# Side-chain changes in a nanobody against a nuclear transport factor 2 family protein

The target was a nuclear transport factor 2 family protein from Micrococcales.

Target sequence: MTNPIPTSGAADATATDITVDDIATAAQAIVDAFAANDEADYFGRFAPDCSFAFHTDGVIHTERDAWQQGWRELRADGWEVLECHSLVTHIQLIPEGGIFVHELETTARTGDDTETYRERETIVFTRRDGELVAVHEHLSTIDDTAADTQTDASEAAA

Starting nanobody, numbered sequentially along the chain: EVQLVESGGGVVQPGRSLRLSCAASGFPLRYSILHWVRQAPGKGLEWIGNIKNNGNTNYNPSLKSLVTISRDDSTNTLYLQMNSLRAEDTAIYYCAKEPLGMPPTRKKRRKFYWGKGTLVTVSS

Co-folded model of the target and the binder:
Amino acid sequence: MTNPIPTSGAADATATDITVDDIATAAQAIVDAFAANDEADYFGRFAPDCSFAFHTDGVIHTERDAWQQGWRELRADGWEVLECHSLVTHIQLIPEGGIFVHELETTARTGDDTETYRERETIVFTRRDGELVAVHEHLSTIDDTAADTQTDASEAAA
Amino acid sequence: EVQLVESGGGVVQPGRSLRLSCAASGFPLRYSILHWVRQAPGKGLEWIGNIKNNGNTNYNPSLKSLVTISRDDSTNTLYLQMNSLRAEDTAIYYCAKEPLGMPPTRKKRRKFYWGKGTLVTVSS
Repeated sequence: MTNPIPTSGAADATATDITVDDIATAAQAIVDAFAANDEADYFGRFAPDCSFAFHTDGVIHTERDAWQQGWRELRADGWEVLECHSLVTHIQLIPEGGIFVHELETTARTGDDTETYRERETIVFTRRDGELVAVHEHLSTIDDTAADTQTDASEAAA
Repeated sequence: EVQLVESGGGVVQPGRSLRLSCAASGFPLRYSILHWVRQAPGKGLEWIGNIKNNGNTNYNPSLKSLVTISRDDSTNTLYLQMNSLRAEDTAIYYCAKEPLGMPPTRKKRRKFYWGKGTLVTVSS
């Protein structure tokens, strides 16, 4: 059990309170679309100005279309999600939204190679135009504290 | 399709300045980290510097006073300004783009996208 159940009541005749279940449903829809490799459904759940901080990406993306370009580059390289599951979740409600935190396990293929790995992800949701949309995502590693990457650009050591 | 095409190379006299261009297509430059790299005859690759999506630049300390990297988002073109050219600046100059995407594929290293290069020859 994560956060206390909000005590805001039905006495507010003009507003619908956002519940933990609302955030959980919105987050599950993102996970499902990601697992299905459904570009339109997946990216449609993020605000156009959503920001993304990924642990091995050298930039923070400050618009949805920047991450969508990266998705397309991954797909062109033969990358495909095979499975994606939330394992551990925590939801914290905020005014007009919520913070969804989970540990997830992803199995993905790139060409002939298949990898299963775990990450910790935060997705921040807010209400816009009556709908919950994601406005920020932070993705970090679990149990992998060293970067194994090397580059051909002769960086850093020069 | 990501493509990078360098231009502006040629023969130039020592002490002069030269600006190289890298025309990018298939992606907006403002999303990516872009690099300039050179390879002198008989030598390995030498990193010159980069420009990040937010416009911040970083330079090889040995070249910092001699080069400037800039970007024109409206023409999707990356630039390398080189000043006070010397014979040792003779090289093939490449632009390179870091791949974008989620880091979960890091065990299979993703390659940079490279241009074909443009030759700069500094001679009297």

All structures and effects reported here were computed rather than measured.

## Y31F/G101L/T105D

Within the binder, Y31F/G101L/T105D sharply decreased predicted affinity, and no reliable pose emerged. In CDR1, Phe31 lacked the hydroxyl of Tyr31, which had hydrogen-bonded to target Glu63. In CDR3, Gly101 and Thr105 had only grazed the target. Any of the three changes could have been responsible, and the starting design remained the incumbent.

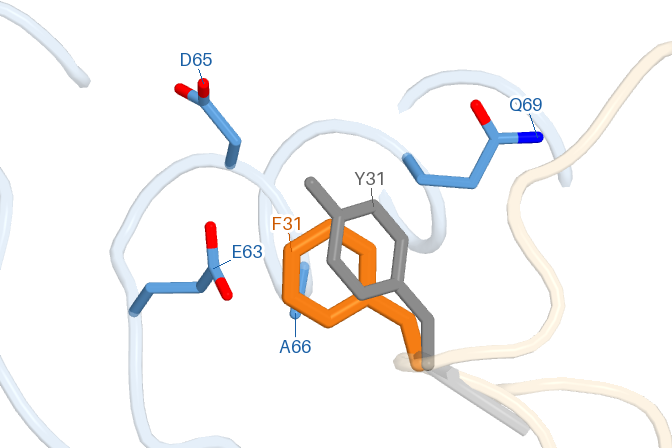
Y31F overlaid on the earlier pose, with the old side chain gray, the new orange, and target Glu63, Asp65, Ala66 and Gln69 blue. Each close-up shows one of several predicted models, with close polar atoms joined by dashes; the text follows the consensus of the predictions, so the two can differ.

## L100Y/R106L/Y113W

For L100Y/R106L/Y113W, predicted binding was lower, and the candidate was dropped. Binder position 100 moved from target Gln69 and Glu73 to His61, Ala66, Trp67 and Gly70. Leu106 reached target Thr110 and Glu115, while Trp113 stayed against Glu73. Binder Arg110 lost its salt bridge to Glu73, possibly offsetting these gains.

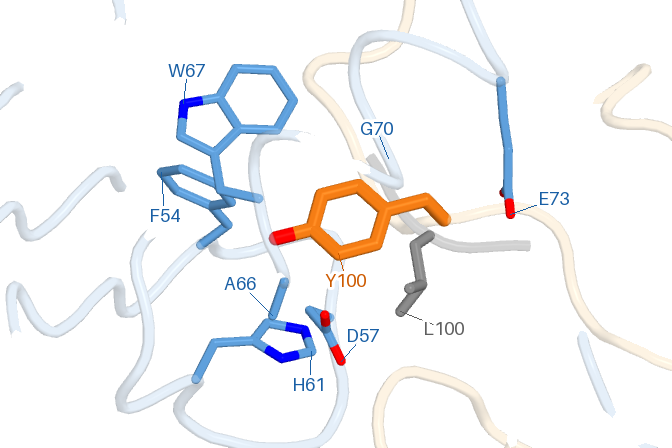
L100Y beside target His61, Ala66, Trp67 and Gly70.

## P28I/S32N/L100I

P28I/S32N/L100I was predicted to be affinity-enhancing and became the incumbent. In a shifted pose, Ile100 settled against target His61, Ala66, Trp67 and Gly70, a patch plausibly suited to a compact hydrophobic group. The Ile28 backbone replaced that of binder Gly26 in bonding to target Gln69, which Asn32 only brushed. The binder's hydrogen bond from Tyr31 to Glu63 and salt bridge from Arg110 to Glu73 both disappeared, so neither seemed essential.

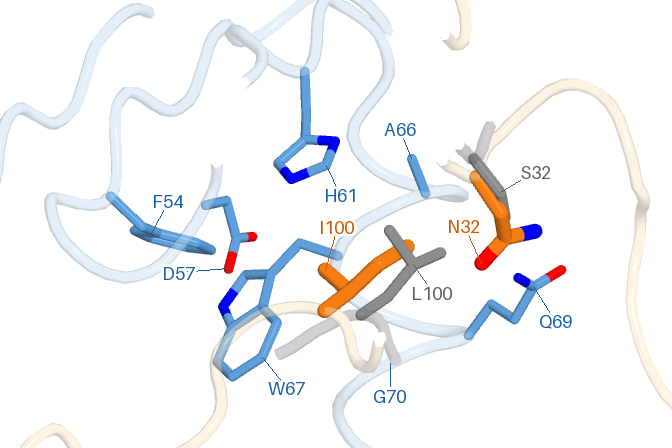
L100I and S32N near target His61, Trp67 and Gln69.

## Y31N/K52Y/K107Y

In the Y31N/K52Y/K107Y variant, the modelled interaction was greatly weakened, leaving no dependable pose. Asn31 removed a ring that had rested on target Asp65, Ala66 and Gln69. In CDR2, Tyr52 added bulk where lysine had met target Gly58 and Val59. Binder Lys107 had lacked a stable partner, making the other changes likelier causes. None was kept.

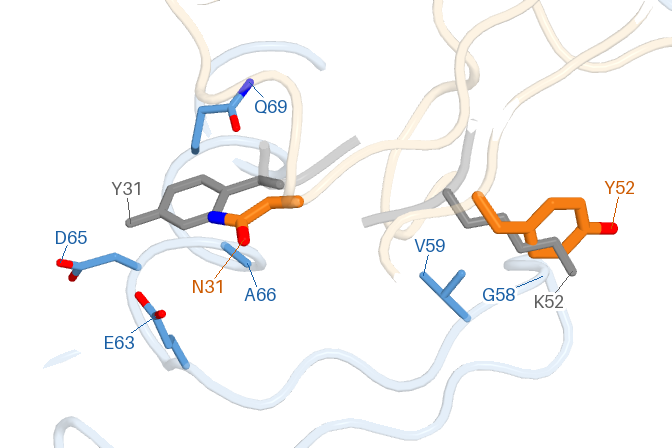
Y31N and K52Y with target Gly58, Val59, Asp65, Ala66 and Gln69.

## K107R/R110Q/Y113G

The K107R/R110Q/Y113G changes greatly decreased predicted affinity and were discarded. The binder could not be placed reliably. Arg107 conserved its charge, but neutral Gln110 could not reproduce arginine's salt bridge to target Asp57, and Gly113 removed a side chain that had hydrogen-bonded to target Asp77.

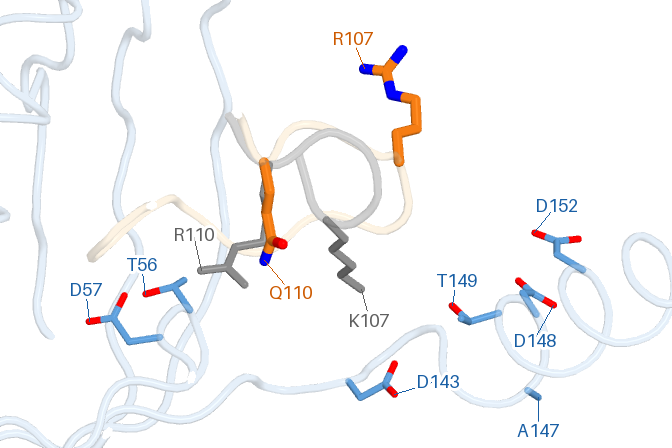
R110Q and K107R with target residues including Thr56 and Asp57.

## M102P/R106S/R110K

For M102P/R106S/R110K, predicted binding was higher, and all three were carried forward. Whereas Met102 had leaned on target Leu74, Pro102 nestled against Phe54, Trp67 and Leu139, nonpolar partners suited to its small ring. Ser106, replacing an unengaged arginine, hydrogen-bonded to target Glu115 through both backbone and side chain. Lys110 preserved the salt bridge to target Asp57. Their separate contributions were unresolved.

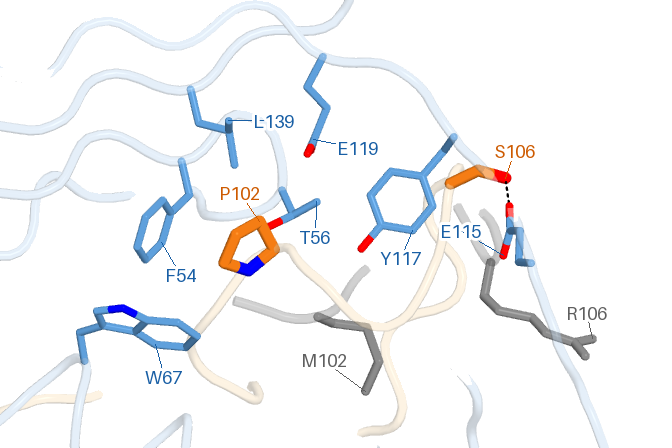
M102P and R106S among target Phe54, Trp67, Glu115 and Leu139.

## F27V/I100L/K110Q

F27V/I100L/K110Q was computed to be strongly affinity-reducing, with no credible pose, so the incumbent stood. Val27 shortened a side chain lying on target Gln69, and Leu100 reshaped one beside target Trp67. Gln110 again removed the charge facing target Asp57. That recurrence suggested the salt bridge mattered, although neither candidate isolated it.

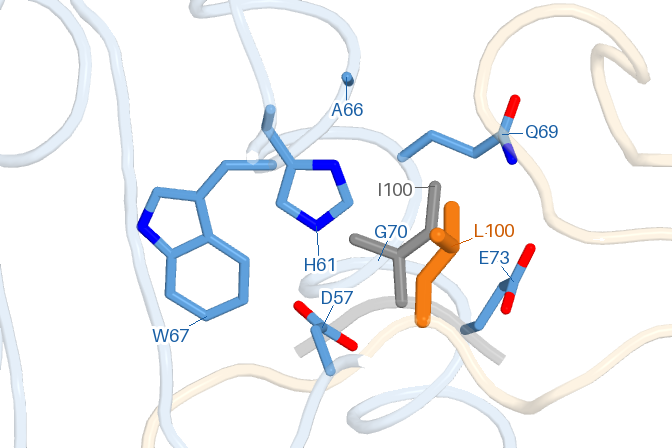
I100L near target His61, Ala66, Trp67 and Gly70.

## R30S/P104V/T105P

In the R30S/P104V/T105P variant, the predicted interaction was roughly preserved, and the incumbent was retained. Ser30 gave up a salt bridge to target Glu63, and Val104 lost proline's packing against target Leu74 and Trp79. Pro105 gained contact with target Tyr117, perhaps compensating.

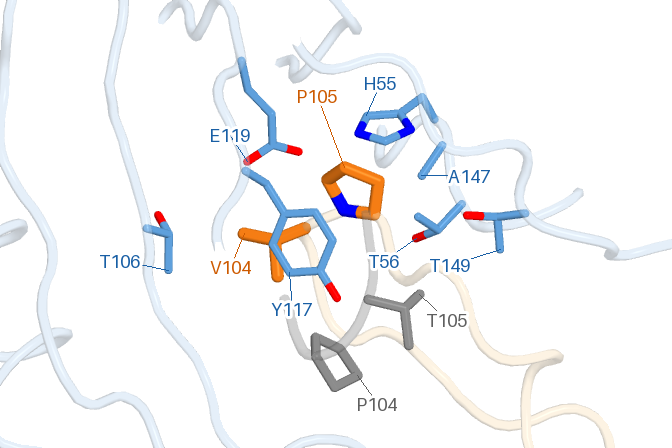
P104V and T105P near target His55, Thr56 and Tyr117, with the old binder overlaid on the new pose.

## G101T/P103E/S106F

The G101T/P103E/S106F changes left predicted affinity essentially unaltered and were not adopted. Thr101 kept a backbone bond to target Thr56, lost one to Asp57 and reached Leu74. Glu103 hydrogen-bonded to target Trp79 and Tyr117, whereas Phe106 forfeited serine's bonds to Glu115. Gains and losses apparently balanced.

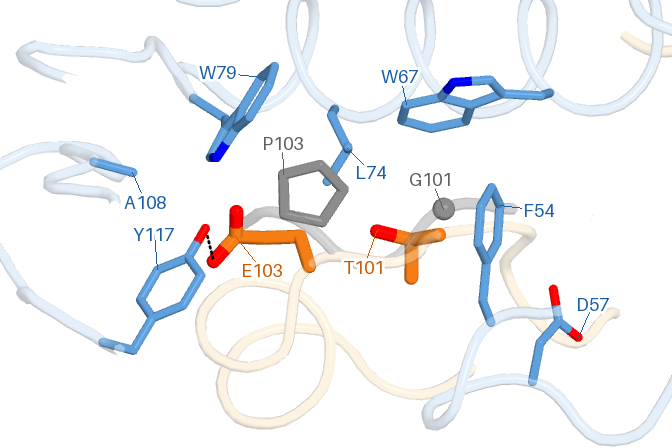
P103E and G101T beside target Leu74, Trp79 and Tyr117.

## I33V/T105P

For I33V/T105P, modelled binding was higher, giving a new incumbent. The smaller Val33 still touched target Val59 but no longer Gly58. Where Thr105 had skimmed target Glu115, Pro105 lay against Tyr117, and binder Lys111 gained packing with target Asp77. Proline pairs well with aromatic rings and may have stiffened CDR3, though it was never tested alone.

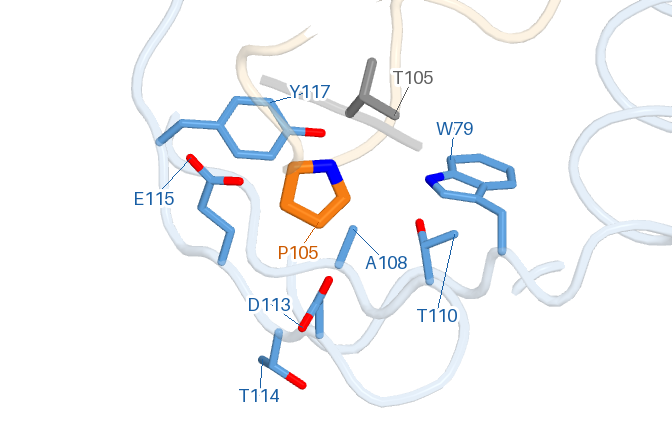
T105P near target Glu115 and Tyr117.

## P104R/K108E

P104R/K108E was predicted to be about affinity-neutral and was set aside. Binder position 104 made only glancing contacts before and after, including with target Trp79 and Thr110. Neither lysine nor glutamate at 108 found a lasting partner. Such loose engagement may explain why the altered charges were tolerated.

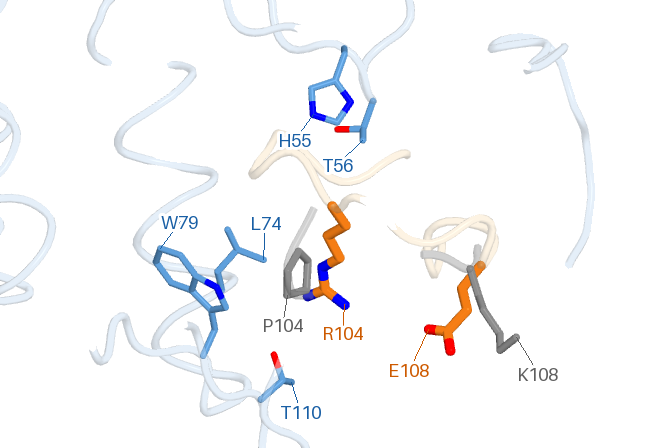
P104R and K108E near target Thr56, Trp79 and Thr110, with the old binder overlaid on the new pose.

## I100T/P102W/F112L

In the I100T/P102W/F112L variant, the computed interaction was severely weakened and no trustworthy pose remained, so the incumbent stayed. Thr100 introduced polarity and Trp102 considerable bulk where both predecessors had adjoined target Trp67. Either could have spoiled the hydrophobic fit, whereas binder Phe112 had made no consistent contact.

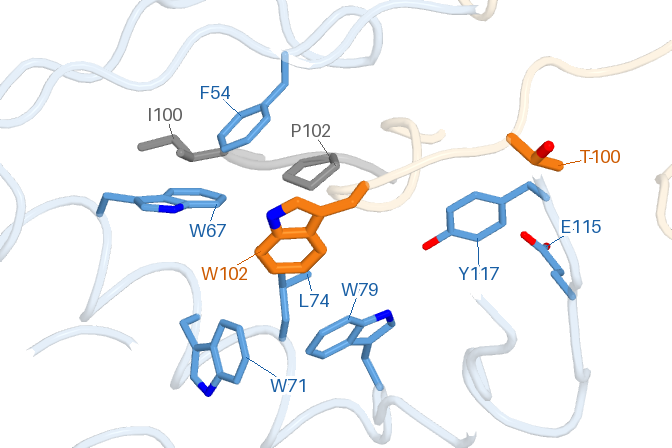
P102W and I100T with target Phe54, Trp67, Leu74 and Trp79.

## P99G/K111R

The P99G/K111R changes did not appreciably alter predicted affinity and were not kept. Gly99, like proline, scarcely met target Asp57. Arg111 maintained lysine's salt bridge to target Asp77, as expected of a swap that conserves charge.

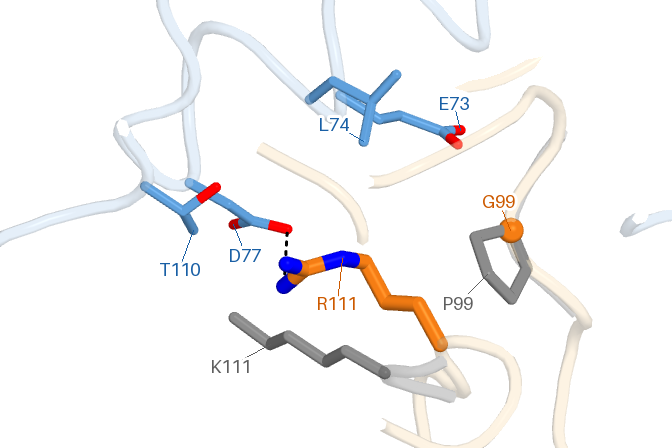
K111R and P99G near target Glu73 and Asp77.

## L34M/K108H/F112L

For L34M/K108H/F112L, predicted binding was higher, and the candidate became the incumbent. His108 rested on target Thr56, where lysine had found no hold. Binder Lys107 gained a salt bridge to target Asp113, while Lys111 lost its bridge to Asp77. Met34 and Leu112, like their predecessors, made no persistent contact, but could have acted indirectly.

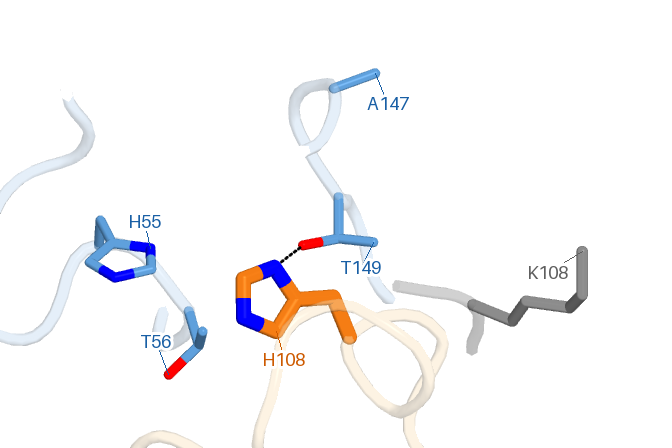
K108H beside target His55 and Thr56, with the old binder overlaid on the new pose.

## Y31W/H108K

Y31W/H108K was modelled as affinity-reducing and was rejected. Trp31 retained tyrosine's contacts and added a hydrogen bond to target Glu63. However, Lys108 lost the contact with target Thr56, and binder Lys107 lost its bridge to Asp113. These losses may have outweighed the new bond.

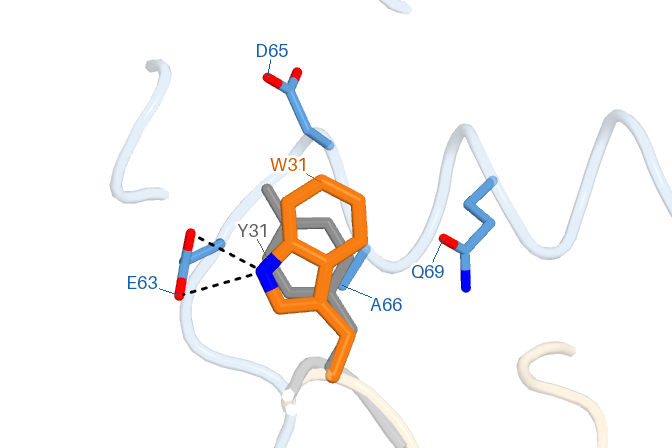
Y31W beside target Glu63, Asp65, Ala66 and Gln69.

## I28Q/K97T/H108N

In the I28Q/K97T/H108N variant, the predicted interaction was weakened, and the incumbent held. Gln28 kept the backbone bond to target Gln69, but Thr97 lost lysine's salt bridge to target Glu73, and Asn108 lost histidine's contact with Thr56. Binder Ser106 also lost its backbone bond to target Glu115. Each loss could have contributed.

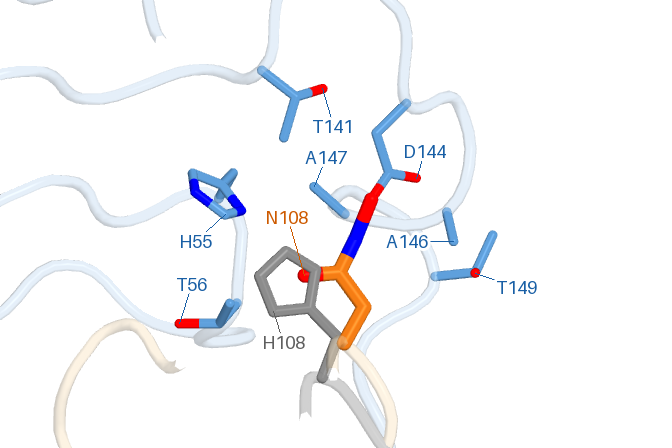
H108N near target His55 and Thr56.

## Final design and target preferences

The best design combined P28I/S32N/L100I, M102P/R106S/R110K, I33V/T105P and L34M/K108H/F112L. It was predicted to bind far better than the starting nanobody, with a confidently modelled interface.

Final sequence: EVQLVESGGGVVQPGRSLRLSCAASGFILRYNVMHWVRQAPGKGLEWIGNIKNNGNTNYNPSLKSLVTISRDDSTNTLYLQMNSLRAEDTAIYYCAKEPIGPPPPSKHRKKLYWGKGTLVTVSS

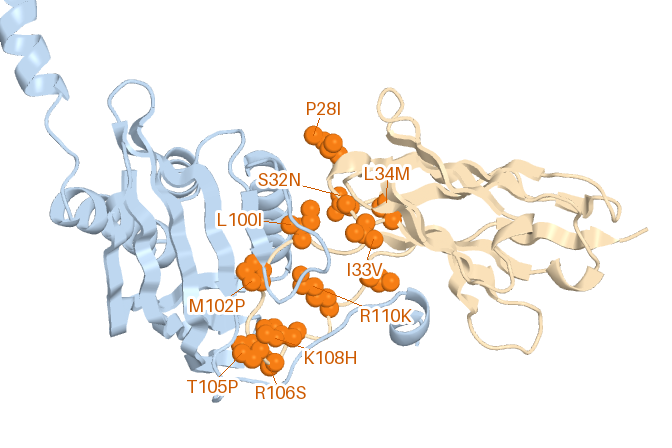
The final complex, with the target pale blue, the binder pale orange and changed side chains as orange spheres.

Because changes came in groups, preferences at single positions remained inferences. The predictions favored compact nonpolar residues in CDR3: Ile100 against target His61, Ala66, Trp67 and Gly70, Pro102 against target Phe54, Trp67 and Leu139, and Pro105 against target Tyr117.

Around this core, they favored positive or hydrogen-bonding partners for the target's acidic residues. Binder Lys110, Lys97 and Lys107 paired with Asp57, Glu73 and Asp113, respectively, while binder Ser106 and Tyr113 bonded to Glu115 and Asp77. Rings were also favored at binder Tyr31, on the target helix bearing Gln69, and His108, beside target Thr56.

The predictions disfavored candidates that removed the positive charge at binder position 110 or 97, replaced Tyr31, His108 or Tyr113, or combined polarity at 100 with bulk at 102.